Researcher: The target is a bacterial DUF952 domain-containing protein. The site spans two helical patches, the strands beside them and nearby loops. The binder is an antibody Fv, with heavy (HC) and light (LC) chains each numbered sequentially.

Target sequence: MSTIYKICPASAWREAERQGAFRGSADDKLDGFIHFSTASQVAGTVAKHFAGQTGLFLIAVDAEALGPALKWERSRGGELFPHLYGELDTGAVTEILDLRARSDGSHDIPELAS

Starting Fv: VH: QVQLQESGPGLVKPSETLSLTCTVSGFSISVIFLHWVRQAPGKGLEWLGVIYAFESYFYNTPFTSRLTISVDTSKNQFSLKLSSVTAADTAVYYCARERRGGFAHWGQGTLVTVSS VL: EIVLTQSPDFQSVTPKEKVTITCRASQSVKPYLHWYQQKPDQSPKLLIKHASTLLSGIPSRFSGSGSGTDFTLTINSLEAEDAATYYCQQRKGLLTTFGQGTKLEIK

Co-folded model of the target and the binder:
């Protein structure tokens, strides 16, 4: 089993659950696919893109449930990242974790499945 | 060991509120999907609702006006309130834990009878 | 709402025979389909998740197949202890539904 992670505002995720699928962040829509991180990539993603933000969920997803629409593609810096070409069915989600902000704007990253 | 145990009154009068508590052990409530499911005597399974994240609940459509799910993390308890009950709400009520797909852990169930 | 229709509603079967139970969804649920066994006066027991993944501790005579809208639970060489009611469940989104159930009795 391979777990990948999406970070998003809790309010956006609650709306996705009401609609039955997550259609991506503004950046995802601009890029044409939903960006995910592996367990080892989460800390870097949070630091680079979410510093200072509160009210975040860390969404654990079963990569095998996503099928061939999930592709591993190089990003800036040459590292492979999981990209989903399509909507994220909320039934592929395995856990939803609070991603708590510290007073200095960093986040407490919970123990992640690899 | 993951364990779930339902508790609450077995008899509720019509028009009143049915109130149940699920006490969980072997895991922290704040990290999982917890569901309520019921089964009327001789009938199939009916899903009621879920807590799927912090302060994030979702209820089955017929119950949205009557159902409240809540959590007390300090007691590791997950609760259900169903208002304005009728005889149609008589059922065995289960709490269940979803982990990595499917409801792998269930409480033993508790029968609630709605009767005058 | 996604409706799940099981077939048959009831089946009387002989031990050692192969038993097939079907579940049809009103729209695609991809692989997000689970199977449960429920014996009288017991809680449901998860047998198979995501259409075909057998849970730990479940006998290998149980298997699941299908995707999209048509799913099958198979019991190879039925045992007397398999007398129970079987339910399919879809969990494509949070609004999950169960099939109406299939009751198996042993002759």
């Amino acid at each position: 089993m391979s777990t990948i992670y999406k970070i998003c505002p809790a309010s956006a995720w609650r709306e996705a659950e009401r609609q039955g699928a997550f259609r991506g962040s503004a950046d995802d829509k601009l890029d044409g696919f939903i960006h995910f991180s592996t367990a080892s990539q989460v800390a870097g993603t949070v630091a680079k893109h979410f510093a200072g933000q509160t009210g975040l969920f860390l969404i654990a997803v079963d990569a095998e449930a996503l099928g061939p629409a999930l592709k591993w593609e190089r990003s800036r810096g040459g590292e492979l990242f999981p990209h989903l070409y399509g909507e994220l069915d909320t039934g592929a989600v395995t856990e939803i974790l609070d991603l708590r902000a510290r007073s200095d704007g960093s986040h407490d990253i919970p123990e992640l499945a690899s | 060991q993951v364990q779930l145990q339902e508790s609450g009154p077995g008899l509720v009068k019509p028009s009143e509120t049915l109130s149940l508590t699920c006490t969980v052990s072997g895991f922290s409530i704040s990290v999982i999907f917890l569901h309520w499911v019921r089964q009327a005597p001789g009938k199939g399974l009916e899903w009621l609702g879920v807590i799927y994240a912090f302060e994030s609940y979702f209820y089955n459509t017929p119950f949205t006006s009557r159902l409240t799910i809540s959590v007390d993390t300090s007691k590791n308890q997950f609760s259900l309130k169903l208002s304005s009950v009728t005889a149609a709400d008589t059922a065995v009520y289960y709490c269940a834990r979803e982990r990595r797909g499917g409801f792998a852990h269930w409480g033993q169930g508790t029968l609630v009878t709605v009767s005058s | 709402e996604i409706v799940l229709t099981q077939s048959p509603d009831f089946q009387s079967v002989t031990p050692k025979e192969k038993v097939t139970i079907t579940c049809r969804a009103s729209q695609s649920v991809k692989p997000y389909l689970h199977w449960y066994q429920q014996k009288p006066d017991q809680s449901p027991k998860l047998l198979i998740k995501h259409a075909s993944t057998l849970l730990s501790g479940i006998p290998s005579r149980f298997s699941g197949s299908g995707s999209g809208t048509d799913f099958t639970l198979t019991i190879n060489s039925l045992e007397a202890e398999d007398a129970a009611t079987y339910y399919c469940q879809q969990r494509k989104g949070l609004l999950t539904t169960f099939g109406q159930g299939t009751k198996l009795e042993i002759k």

How does the Fv sit on the site?

Modeller: Every structure and binding outcome here is computed, with no affinity measurement behind it. The HC covers the target strand around E95, I96 and L97 and reaches the helix bearing R14 and E17. The LC lies mainly over target D89, G91 and A92.

Researcher: What does LC G93->H, in CDR-L3, do?

Modeller: This candidate is predicted to bind more tightly and becomes the incumbent, the design that further substitutions build on. Glycine only grazes target T90 and G91, whereas histidine rests against target G20. The added surface may outweigh two losses: LC K30 gives up its salt bridge to target D89, and LC Y32 its hydrogen bond to the target A65 backbone.

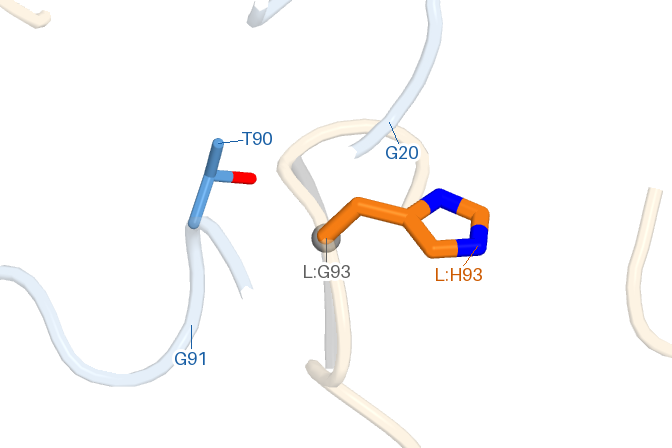
LC G93->H near target G20, T90 and G91, with the old residue gray, the new side chain orange and target residues blue. Throughout, dashed lines are the polar contacts of just the one model drawn; some don't hold up in repeat predictions, and the text doesn't count them.

Researcher: And HC V31->R, in CDR-H1?

Modeller: Predicted binding is about the same, so valine stays. Valine brushes target E95 and L97. Arginine lies against both, forms a salt bridge with E95 and hydrogen-bonds to the target E111 backbone. Nearby contacts shift too, with HC Y52 gaining a hydrogen bond to target E17 and HC A53 leaving target I96. The cost of desolvating and ordering arginine may cancel the gains.

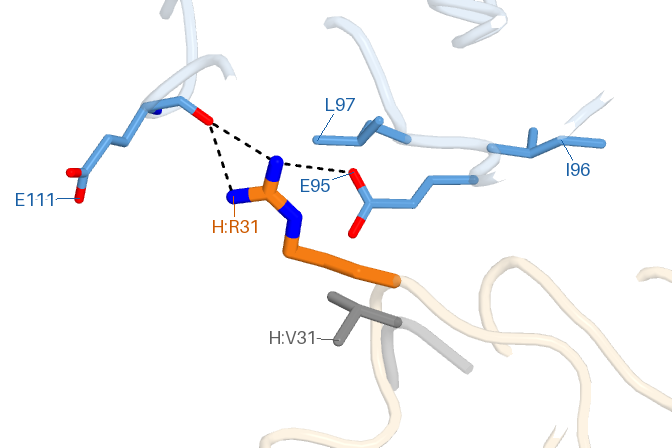
HC V31->R with target E95, I96, L97 and E111.

Researcher: How does HC S56->T, in CDR-H2, fare?

Modeller: It is predicted to bind more weakly and is dropped. Both hydroxyls hydrogen-bond to target R14, and threonine also presses against that residue, while HC F58 loses contact with target R18. The extra methyl may nudge the loop out of its preferred position.

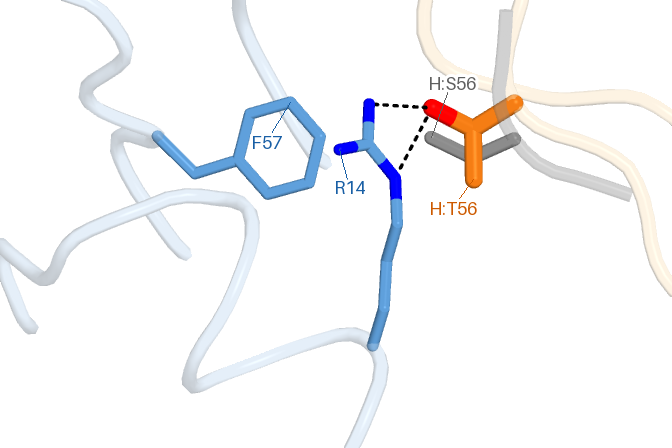
HC S56->T beside target R14 and F57.

Researcher: What about LC Y32->F, in CDR-L1?

Modeller: With phenylalanine the Fv is predicted to bind more tightly, making this the incumbent. The ring keeps its contacts with target D89, G91 and A92 and adds A65, while HC V31 settles against target L97. Tyrosine's hydrogen bond to A65 is already absent in the previous incumbent, so removing the hydroxyl plausibly avoids burying an unpaired polar group.

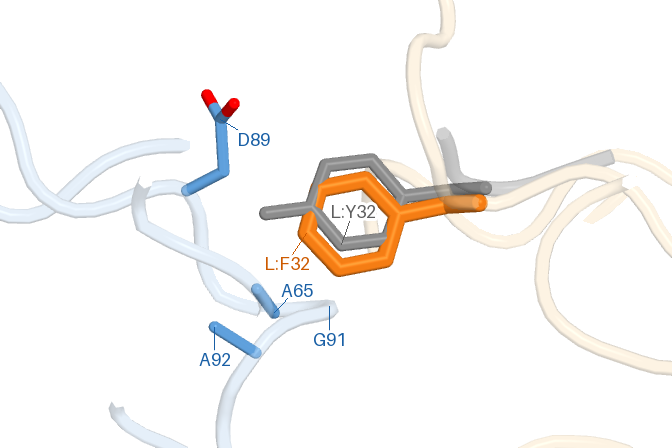
LC Y32->F among target A65, D89, G91 and A92.

Researcher: What happens with LC T53->I, in CDR-L2?

Modeller: The prediction is essentially unchanged, and threonine is kept. Neither residue touches the target consistently, so the added hydrophobic surface appears to have no partner.

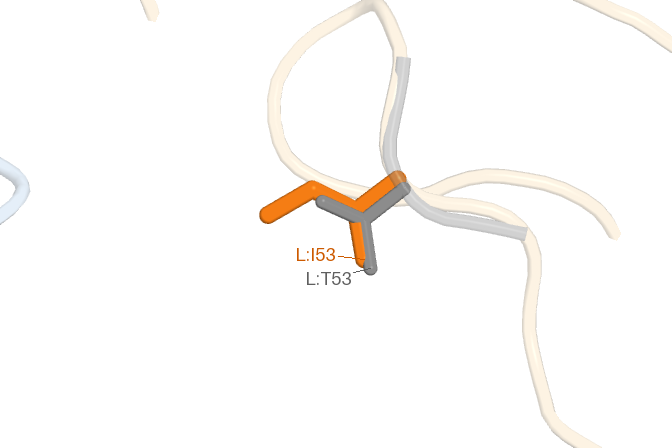
LC T53->I, with no target residue close enough to draw.

Researcher: Take HC R100->E/LC R91->S, in the two CDR3 loops.

Modeller: That pair is predicted to bind far more weakly and is set aside. In the incumbent, HC R100 lies against target M1 and T94, and LC R91 skims target T90 and G91. The candidate has no reliable placement, so its contacts are unknown. Removing two positive charges and adding a negative one may be unfavorable near the site's acidic residues, but neither substitution can be singled out.

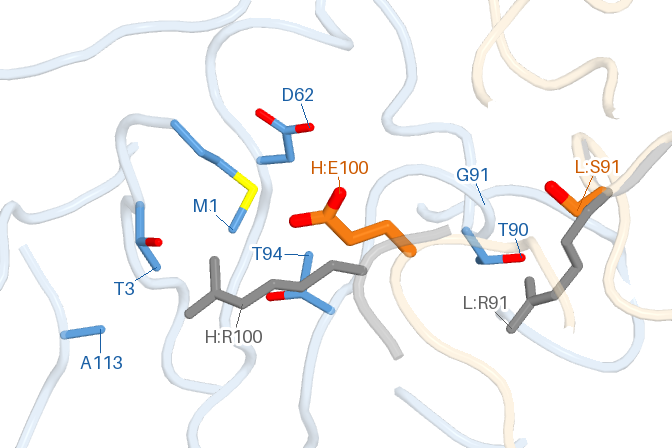
HC R100->E/LC R91->S overlaid on the incumbent's pose, near target M1, D62, T90, G91 and T94.

Researcher: And HC F33->R/LC F32->H, in the two CDR1 loops?

Modeller: Much weaker binding is predicted, so both phenylalanines stay. HC F33 rests on target I96, whereas arginine contacts target V93 and hydrogen-bonds to its backbone. LC H32 hydrogen-bonds to target D89 and the G91 backbone but loses A65. HC Y52 also comes off I96. New polar bonds seem a poor exchange for hydrophobic contact here, though each substitution's share is unknown.

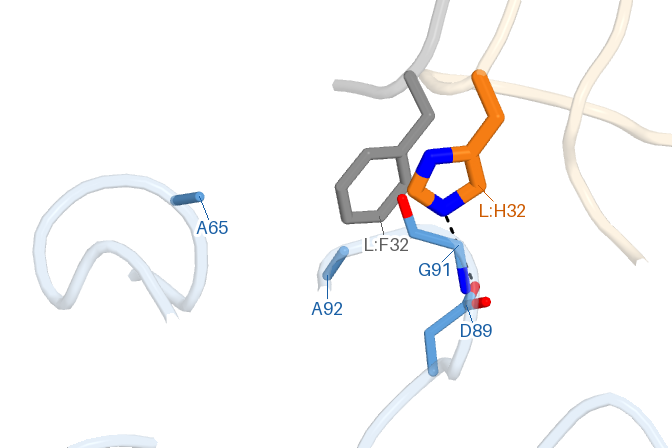
LC F32->H with target A65, D89, G91 and A92.

Researcher: How does HC V31->K compare with the incumbent?

Modeller: It comes out level in predicted binding and is not adopted. Valine's contact with target L97 goes, and lysine only brushes target E95, without a salt bridge. A positive charge at this CDR-H1 position is apparently not enough.

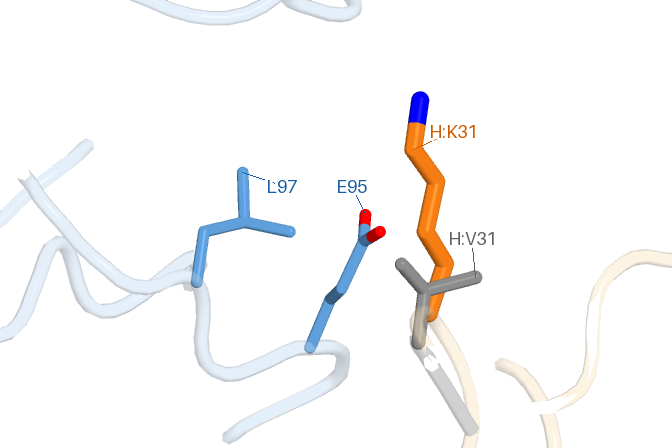
HC V31->K near target E95 and L97.

Researcher: What does HC F58->K do in CDR-H2?

Modeller: This candidate is predicted to bind far more weakly, and the incumbent stands. Phenylalanine lies against target R18, while lysine hardly reaches E17 or R18. LC R91 gains a hydrogen bond to the target T90 backbone, without rescuing the result. An aromatic face suits an arginine neighbor, whereas another cation may repel it. The ring may also support its own loop.

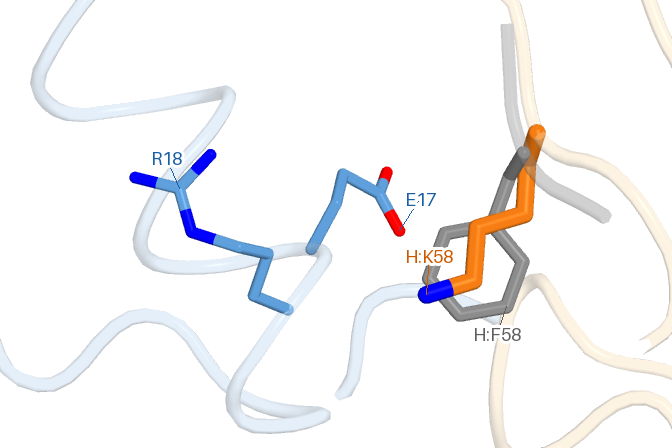
HC F58->K beside target E17 and R18.

Researcher: Consider HC Y52->Q/LC F32->R, in CDR-H2 and CDR-L1.

Modeller: The predicted binding is much weaker, and neither is kept. HC Y52 normally covers target E17 and I96, and LC F32 the patch around target A65 and A92. No trustworthy arrangement emerges for the candidate. Replacing both rings with flexible polar side chains probably removes important packing, but their effects cannot be separated.

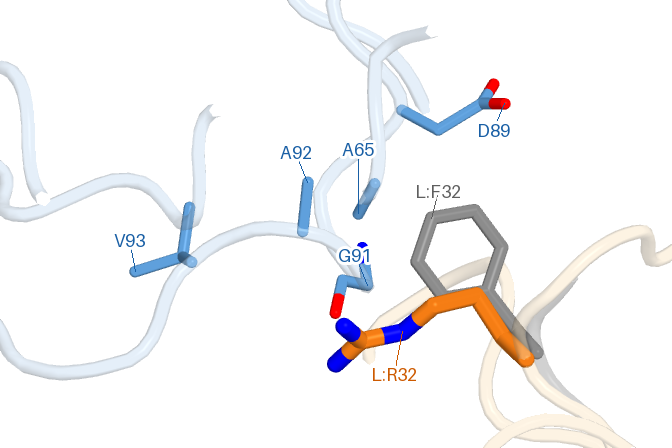
LC F32->R overlaid on the incumbent's pose, with target A65, D89, G91, A92 and V93.

Researcher: What about HC V31->R/HC I32->S, both in CDR-H1?

Modeller: Together they give a candidate predicted to bind more tightly, and it becomes the incumbent. Arginine keeps valine's contact with target L97, adding a salt bridge to E95 and a hydrogen bond to the E111 backbone. HC F33 also reaches target E95. HC position 32 has no stable target contact before or after.

Arginine alone is neutral in the earlier design with LC Y32, so serine may help the loop accommodate it, or the changed LC may matter. Neither substitution earns the credit alone. HC F58 leaves target R18 here, suggesting that this contact does not fully explain the penalty for HC F58->K.

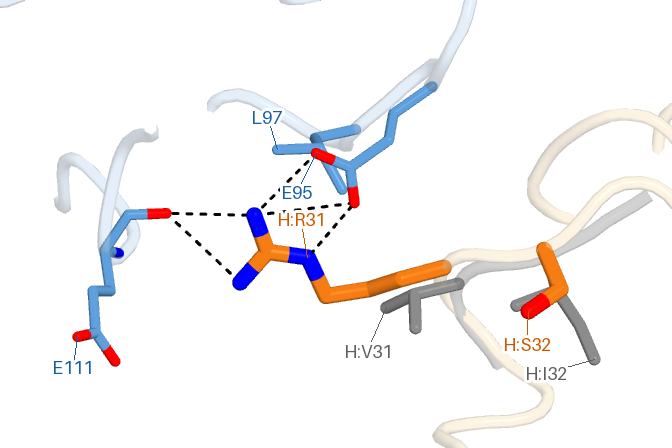
HC V31->R/HC I32->S with target E95, L97 and E111.

Researcher: And HC E55->G/HC S56->T, in CDR-H2?

Modeller: This pair is predicted to bind more weakly and is discarded. Glycine loses glutamate's glancing contact with target R14, and threonine touches R14 without serine's hydrogen bond. HC F58 regains target R18, but HC F33 leaves target E95 and HC A53 leaves target I96. The result agrees with threonine's earlier penalty, although glycine's flexibility could contribute.

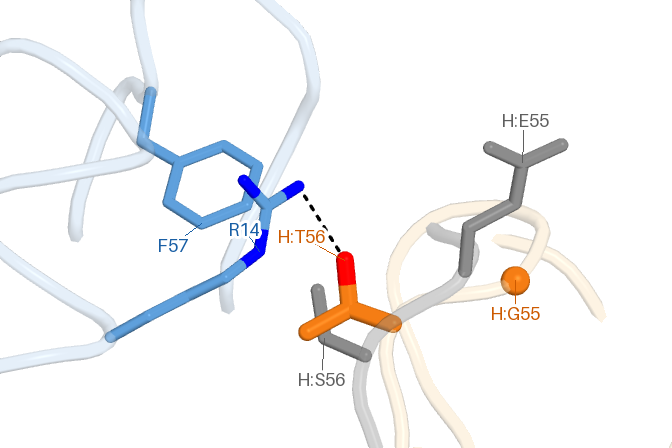
HC E55->G/HC S56->T near target R14 and F57.

Researcher: How does LC K92->Y, in CDR-L3, turn out?

Modeller: With tyrosine it is predicted to bind more weakly, so lysine stays. Lysine forms a salt bridge with target D89, and its backbone hydrogen-bonds to that of target G91. Tyrosine replaces these with a backbone hydrogen bond to target T90. The HC also loses packing on target E17, E95 and I96, despite a new salt bridge from HC R99 to E95. The lysine may help hold the whole Fv in register.

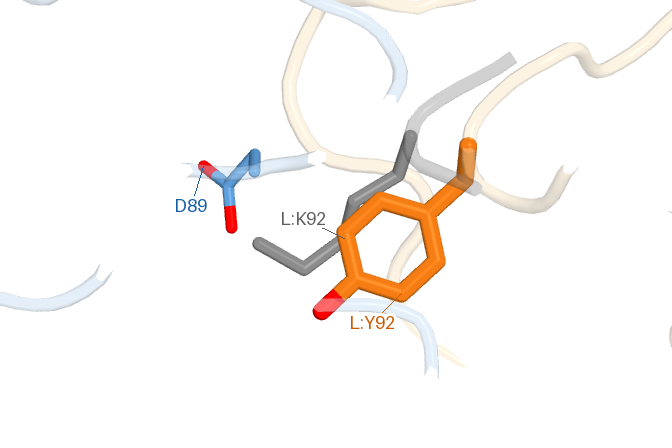
LC K92->Y beside target D89.

Researcher: What comes of HC S28->D, in CDR-H1?

Modeller: No appreciable change is predicted, and serine remains. Neither side chain has a lasting target contact, so the new charge probably faces solvent.

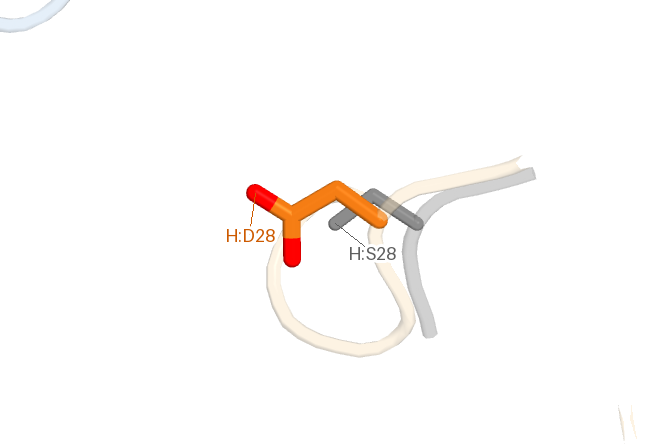
HC S28->D, with no target residue near enough to show.

Researcher: And HC R100->N, in CDR-H3?

Modeller: It is predicted to bind about as tightly as the incumbent, which is retained. Arginine touches target M1 and T94, and asparagine only M1. Neither the positive charge nor this T94 contact seems essential. The earlier loss with HC R100->E/LC R91->S may therefore reflect the glutamate, the LC change or their combination.

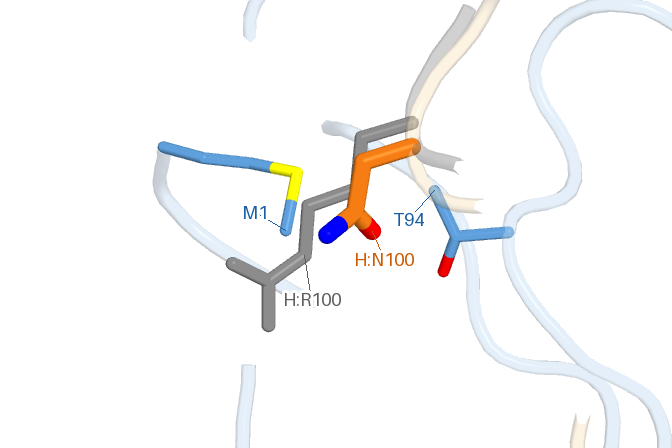
HC R100->N with target M1 and T94.

Researcher: Which design is best overall?

Modeller: The one carrying HC V31->R/HC I32->S/LC Y32->F/LC G93->H. It is predicted to bind far more tightly than the starting Fv, with a confidently modelled interface.

Final Fv: VH: QVQLQESGPGLVKPSETLSLTCTVSGFSISRSFLHWVRQAPGKGLEWLGVIYAFESYFYNTPFTSRLTISVDTSKNQFSLKLSSVTAADTAVYYCARERRGGFAHWGQGTLVTVSS VL: EIVLTQSPDFQSVTPKEKVTITCRASQSVKPFLHWYQQKPDQSPKLLIKHASTLLSGIPSRFSGSGSGTDFTLTINSLEAEDAATYYCQQRKHLLTTFGQGTKLEIK

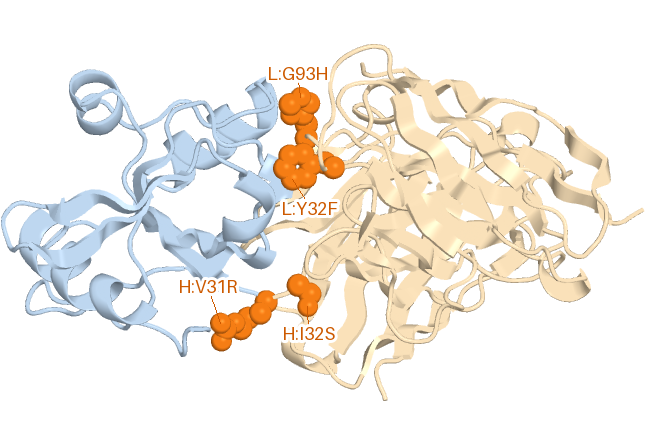
The final complex, with the target pale blue, the binder pale orange and side chains that differ from the start as orange spheres.

Researcher: What does this target want from a binder?

Modeller: The predictions favor aromatic packing flanked by well-placed positive charges. HC F33 and Y52, with the small HC A53, cover target I96, and HC F54 meets target R14 and D98. At LC 32, phenylalanine suits the patch around target A65 and A92, while histidine at LC 93 reaches target G20. LC K92 pairs with target D89, and HC R31, favored in the company of HC S32, pairs with target E95. Serine is preferred at HC 56, facing target R14, and phenylalanine at HC 58.

They disfavor threonine at HC 56, lysine at HC 58, tyrosine at LC 92, HC R100->E/LC R91->S, and paired swaps of the central rings for polar or charged residues. Changes at HC 28 and LC 53, away from the target, bring no predicted gain.